The target is a DUF1398 domain-containing protein from Salmonella enterica.

Target sequence: MKSNRKLIKVNSTPNTQLIKLTSAKHFSGEHSYEKYCTDLATAGVFKWIVELNQKTRQYWSKDNKLLYIENVVMPL

Starting minibinder: LPGRPLGAPPLFYEDGKPNLGFLVITSSGRVFVVRRRFESDDEYDALSEAEYDAVARELIDDVIELVRREDVTRVIGYAAPQRSPLQ

Computed backbone of the complex, before any changes:
């Protein structure tokens, strides 16, 4: 499937289960980096924030609502 | 096991040109923009999936090096294209 990379819209309806699945597929290496971005937008994610001191990744909606938070294991 | 410590660098526009990148914030509030600028939409759209992943890996490596060098507290990515990294 060919997509226009610059035209990705954030869905107004959040889908927390899709966020969780998207994260798992990305960090396992199953999906490309580009698919990570498109699937998160489909799931209603506007931005994600990694808090390094807390070792968390937070997924936020366009309305600044926290949709999902997960623990991050990063070798630093 | 893939070494994917961060999310993918999102697309944003600056001066009408597409960029992939992250915002990186230190404890003092200093902001770094870690990015790859493309000269046109055509250049960006021509990336294969493999080339896209290579750019993403380079940017992630740059962020990791920055985290080792600076007192970084936060890395921010946007899931959808932005017209600017601050919008």
């Amino acid at each position: 499937m060919k997509s226009n990379r610059k035209l990705i819209k954030v869905n107004s309806t959040p889908n927390t289960q899709l966020i969780k699945l998207t994260s798992a597929k990305h960090f396992s290496g199953e999906h490309s980096y580009e698919k990570y971005c498109t699937d998160l937008a489909t799931a209603g994610v506007f931005k994600w924030i990694v808090e390094l001191n807390q070792k968390t990744r937070q997924y936020w909606s366009k309305d600044n609502k926290l949709l999902y938070i997960e623990n991050v294991v990063m070798p630093l | 096991l893939p070494g994917r410590p961060l999310g993918a660098p999102p697309l944003f526009y600056e001066d009408g040109k597409p960029n992939l990148g992250f915002l990186v914030i230190t404890s003092s509030g200093r902001v770094f923009v870690v990015r790859r600028r493309f000269e046109s939409d055509d250049e960006y759209d021509a990336l294969s999936e493999a080339e896209y992943d290579a750019v993403a890996r380079e940017l992630i490596d740059d962020v990791i090096e920055l985290v080792r060098r600076e007192d970084v507290t936060r890395v921010i990515g946007y899931a959808a294209p932005q017209r600017s990294p601050l919008q």

Every outcome and structure here comes from computational prediction, and none has been checked by experiment.

## Step 1: G3A, G7R

Swapping G3A and G7R into the binder leaves predicted binding about the same. In the N-terminal loop, A3 reaches target F27, and R7 hydrogen-bonds to H26 and rests against F27 and Y36. Binder R4 meanwhile gives up contacts with H26 and F27, so the arginines may simply trade roles. The starting design remains the parent sequence.

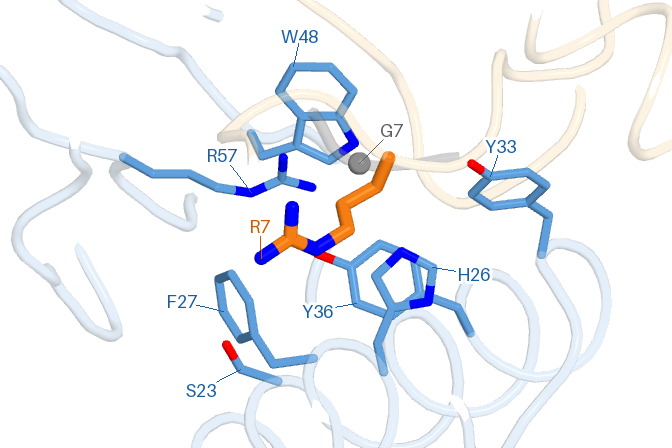
G7R near target H26, F27 and Y36, with the old side chain gray, the new one orange and target residues blue. Throughout, dashed lines are the polar contacts of just the one model drawn; the description keeps to bonds found in a majority of the models.

## Step 2: F22Q, Y44L, I60R

This variant ranks lower and docks differently. Binder position 22, in strand 1, exchanges packing against target W48 for a hydrogen bond to Y33. On the helices, L44 loses the tyrosine's hold on target R5, and R60 leaves Y33. Lost nonpolar contact could explain the drop, though no swap is isolated.

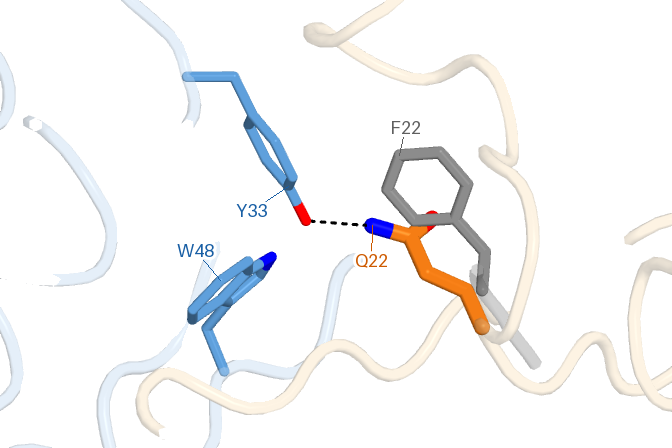
F22Q with target Y33 and W48.

## Step 3: V72F, A79V

The pair gives a predicted loss. Binder V72 sits against target L52, which the bulkier phenylalanine only grazes. In strand 3, V79 keeps its backbone bond to target F46 and adds contact with C37 and A41, while binder R4 loses hydrogen bonds. The extra packing apparently does not compensate.

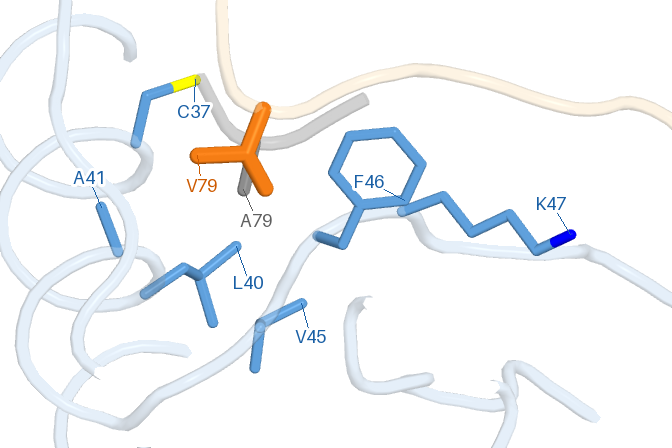
A79V among target C37, L40, A41, V45 and F46.

## Step 4: L11Q, G77S

With L11Q and G77S, the binder is predicted to bind more tightly. Its strand 3 pairs with a target strand, and S77 keeps the backbone bond to W48 while adding packing and another hydrogen bond there. Loop position 11 is marginal to the interface before and after. Serine is the likelier contributor, but the swaps are not separated. Both enter the parent sequence.

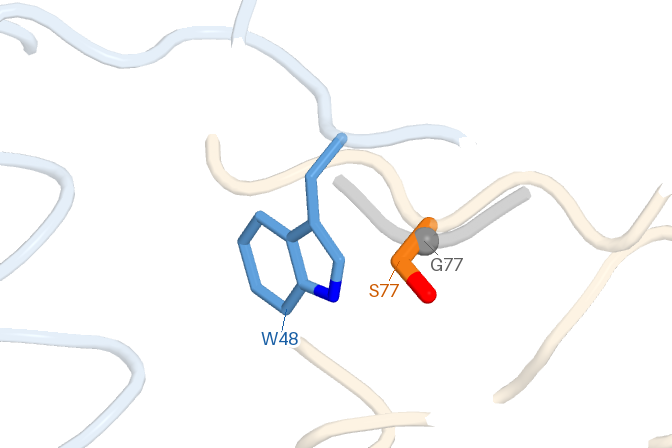
G77S beside target W48.

## Step 5: R4G, P5F, Y44L

Predicted binding is weaker. Glycine removes binder R4's hydrogen bonds to target H26 and most of its contact with F27. F5 spreads over target V50, V72, M74 and P75, while L44 keeps a backbone bond to target R5 but no longer packs there. The lost side-chain contacts may outweigh what F5 adds.

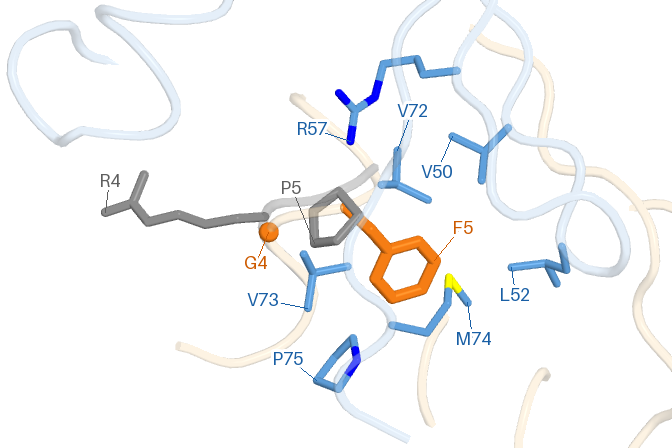
P5F and R4G, with target V50, R57, V72, M74 and P75.

## Step 6: P5F, Y78F, Q82R

These swaps bring a predicted gain. Binder R82 forms a salt bridge with target E34, whereas the loop glutamine only brushed F46. The binder repositions: F5 and F78 have no stable target contacts, and R4 leaves H26 and F27. Binder F12 now meets target F46, F22 meets L76, and D41 hydrogen-bonds to S3. The charge pair, the new seating or both may be responsible. All three swaps join the parent sequence.

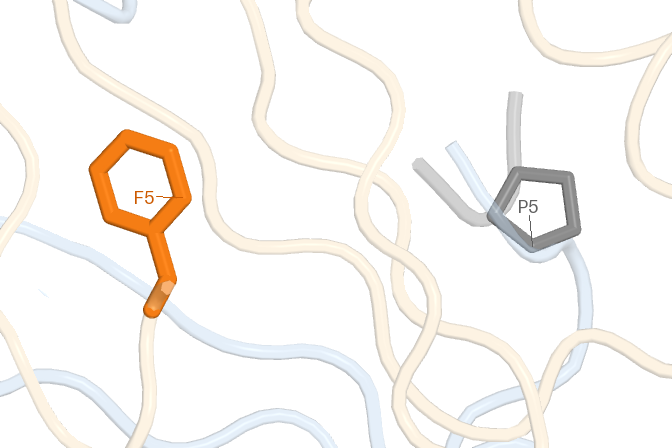
P5F, with the old binder overlaid on the new pose and no target residue near enough to draw.

## Step 7: A56L, I64N

The variant ranks far lower. In binder helix 2, L56 touches target Y33 as alanine did, and position 64 stays at the fringe of L76. The binder moves, losing the F12, F22 and D41 contacts from step 6. Local contacts explain little here; a larger residue at 56 or a polar one at 64 may unsettle the helix.

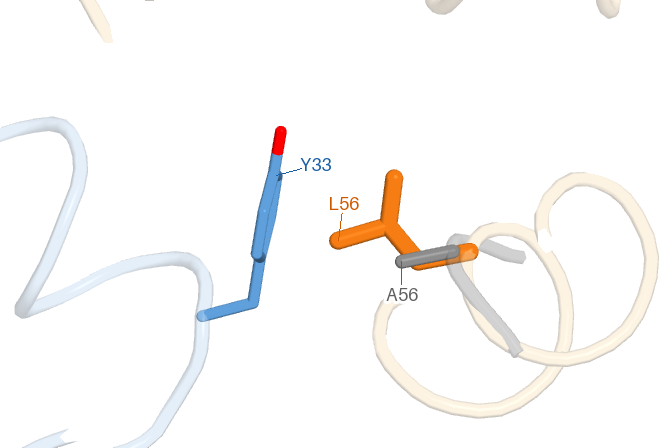
A56L against target Y33.

## Step 8: R74Q, V75A

A large predicted loss follows these strand 3 swaps. Binder Q74 still touches target I49, but being neutral cannot keep arginine's salt bridge to E51. A75 preserves the backbone bond to V50 yet falls short of L76. The binder slides, again shedding the F12, F22 and D41 contacts.

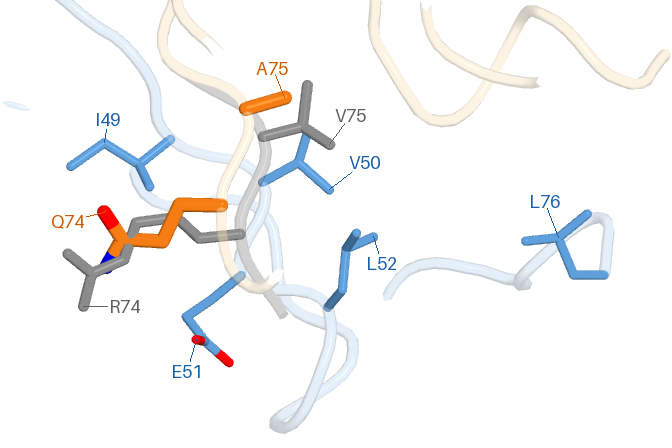
R74Q and V75A opposite target I49, V50, E51, L52 and L76.

## Step 9: R74N, P81E

The binder is predicted to bind much more weakly. Its N74 retains target I49 and loses E51, while loop residue E81 only skims I8, K9 and V10. The same parent contacts vanish as the binder moves. The missing salt bridge is a plausible cause shared with step 8, though losing proline's rigidity could also matter.

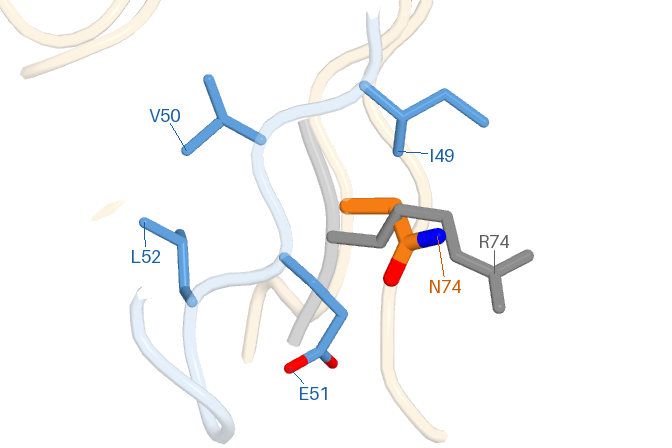
R74N near target I49 and E51.

## Step 10: D41W, E49H, I76L

This set is predicted to diminish binding sharply. Binder W41 loses aspartate's contacts with target S3 and R5. H49 trades a hydrogen bond to S32 for one to E34, and L76 in the binder strand keeps target I49 but drops K47. Binder D53 also loses its bonds to the backbone of Y33 and E34, so the damage may be spread over several sites.

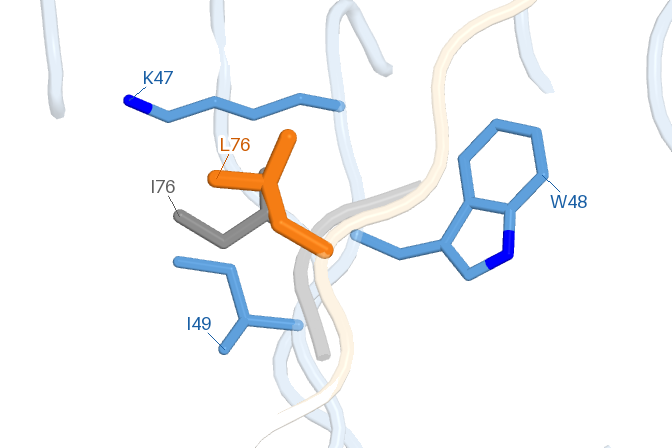
I76L beside target K47, W48 and I49.

## Step 11: P81F, S84T

Predicted binding is far weaker. Binder F81 nestles against target I8, V10 and A41, where proline made only glancing contacts, and position 84 stays off the interface. The binder shifts and loses the F12, F22 and D41 contacts. As in step 9, replacing proline may alter a loop that supports the parent's placement.

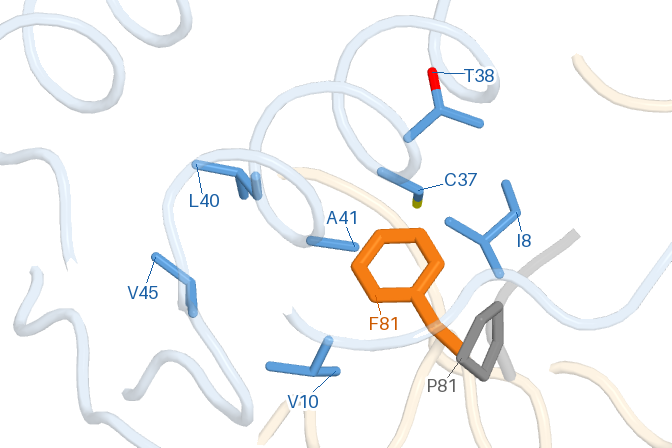
P81F among target I8, V10 and A41.

## Step 12: V72F, S77T

The result is a large predicted loss. No reliable docking emerges, so new contacts cannot be read. In the parent, binder V72 meets target L52 and S77 meets W48. Both replacements add bulk along the paired strands and could crowd them; V72F was also part of the loss in step 3.

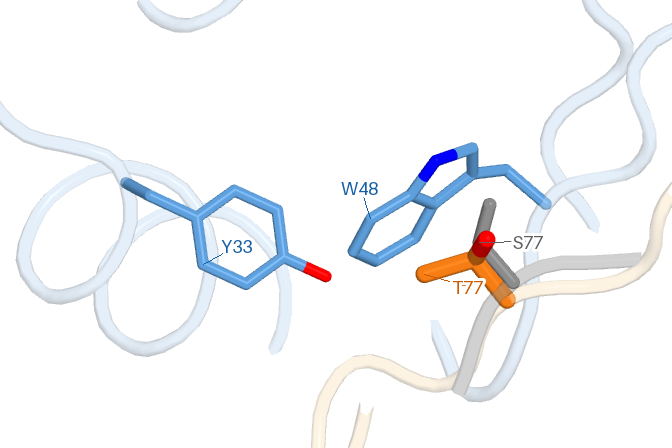
S77T with target Y33 and W48.

## Step 13: E49D, I60V

These conservative swaps rank much lower. In a different docking arrangement, binder D49 loses target S32 and forms a salt bridge with R5, while staying near the like-charged E34. V60 keeps Y33 but loses L76. Both side chains are shorter, suggesting that reach matters on helix 2.

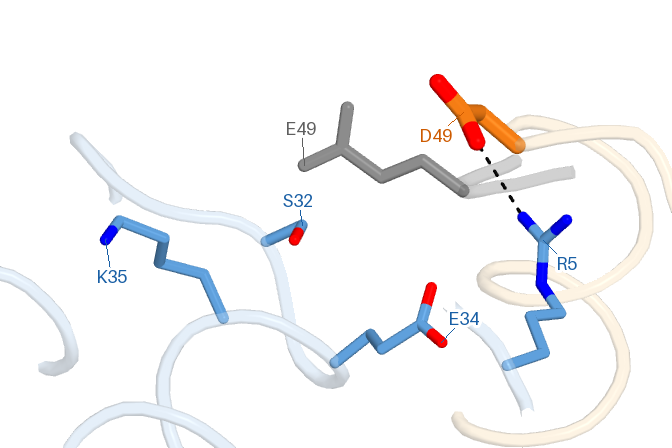
E49D with target R5, S32 and E34.

## Step 14: V63E, V67A, I76R

Predicted binding falls steeply, and the complex is too uncertain to assign contacts. In the parent, binder V63 covers target L76, V67 covers L52, and I76 lies against K47 and I49. The swaps shrink one nonpolar side chain and put charge on the others, including an arginine near target K47, probably spoiling this packing.

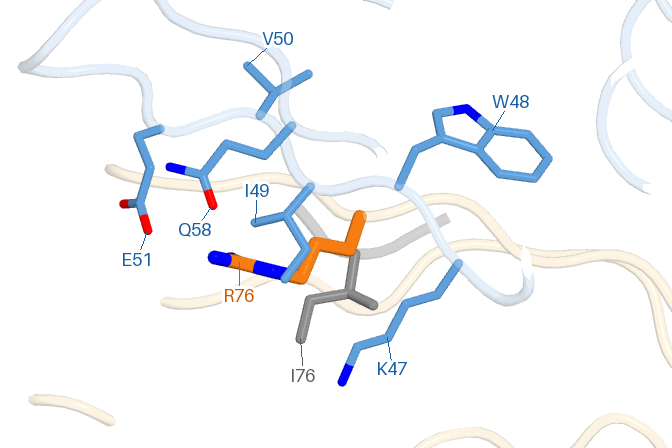
I76R overlaid on the earlier pose, near target K47, I49 and E51.

## Step 15: R74L, Q87R

The pair is predicted to diminish binding greatly. Binder L74 touches both target I49 and E51 but offers no charge, and the terminal position 87 has no lasting contact either way. The binder slips from its F12, F22 and D41 contacts. With steps 8 and 9, this points to the salt bridge as the important feature of R74.

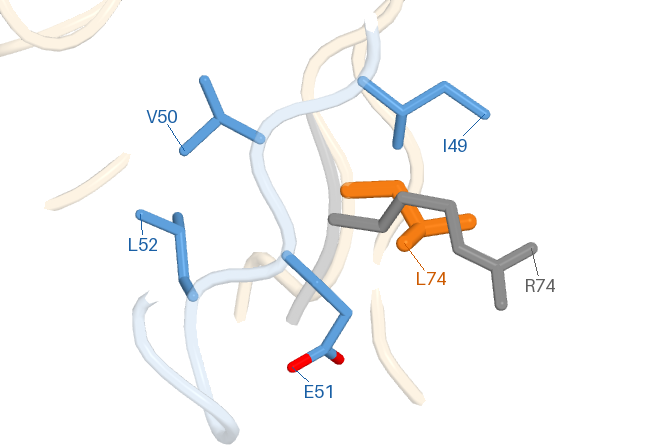
R74L beside target I49 and E51.

## Step 16: E49G, A56F

This variant ranks far below the parent sequence. Binder G49 loses the hydrogen bond to target S32 and may loosen helix 2. F56 touches C37 as well as Y33, but binder F22 and I60 lose target L76. Removing the like charge near E34 does not rescue the pair.

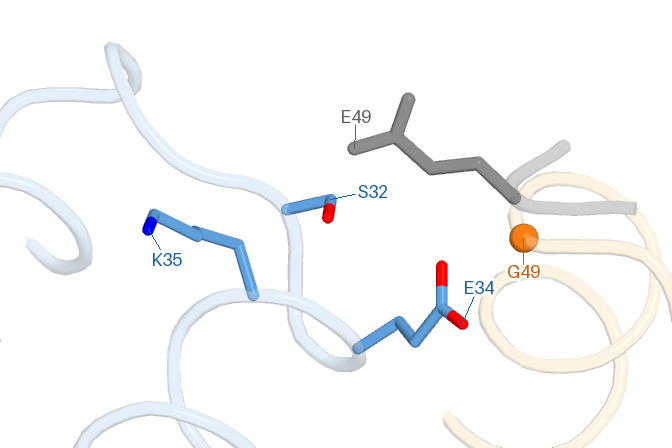
E49G near target S32, E34 and K35.

## Step 17: F22W, R83A

The predicted loss is large, and the binder docks another way. Its W22 loses phenylalanine's contact with target L76. A83 removes a positive charge near target R5, but also the packing against I8. Either lost contact could matter, as could the fit of tryptophan within the binder.

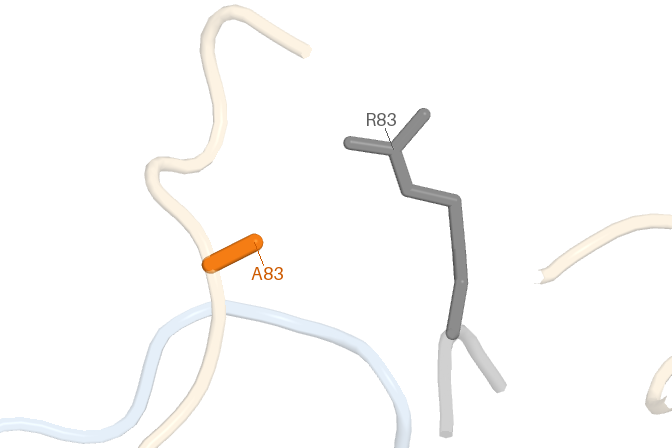
R83A, with the old binder overlaid on the new pose and no target residue near enough to draw.

## What the predictions favor

The best design comes from step 6, carries P5F, L11Q, G77S, Y78F and Q82R, and ranks far higher than the start.

Final sequence: LPGRFLGAPPQFYEDGKPNLGFLVITSSGRVFVVRRRFESDDEYDALSEAEYDAVARELIDDVIELVRREDVTRVISFAAPRRSPLQ

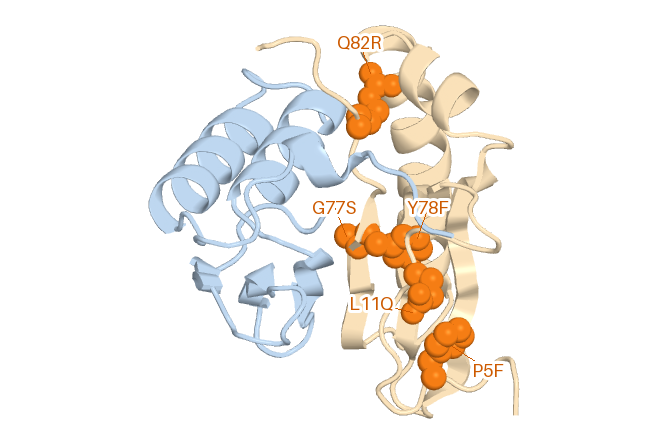
The final complex, with the target pale blue, the binder pale orange and side chains changed from the start as orange spheres.

The predictions favor backbone pairing of binder T73, V75 and S77 with target L52, V50 and W48, with a small serine at 77. Arginines at binder 74 and 82 complement target E51 and E34. Nonpolar side chains cover the rest of this face: binder F22, I60, V63 and V75 at target L76, V67 and V72 at L52, I76 at K47 and I49, and F12 at F46.

On helix 2, binder Y52, a small A56 and I60 surround target Y33, while E49 hydrogen-bonds to S32 and D53 to the backbone of Y33 and E34. On helix 1, acidic D41 and D45 engage target S3 and R5.

Swaps were always combined, so preferences at single positions remain inferences. The predictions disfavor neutralizing binder R74, replacing F22, E49 or P81, enlarging A56 or V72, and putting charge into the nonpolar contacts. Added local packing is not enough when the binder loses contacts elsewhere.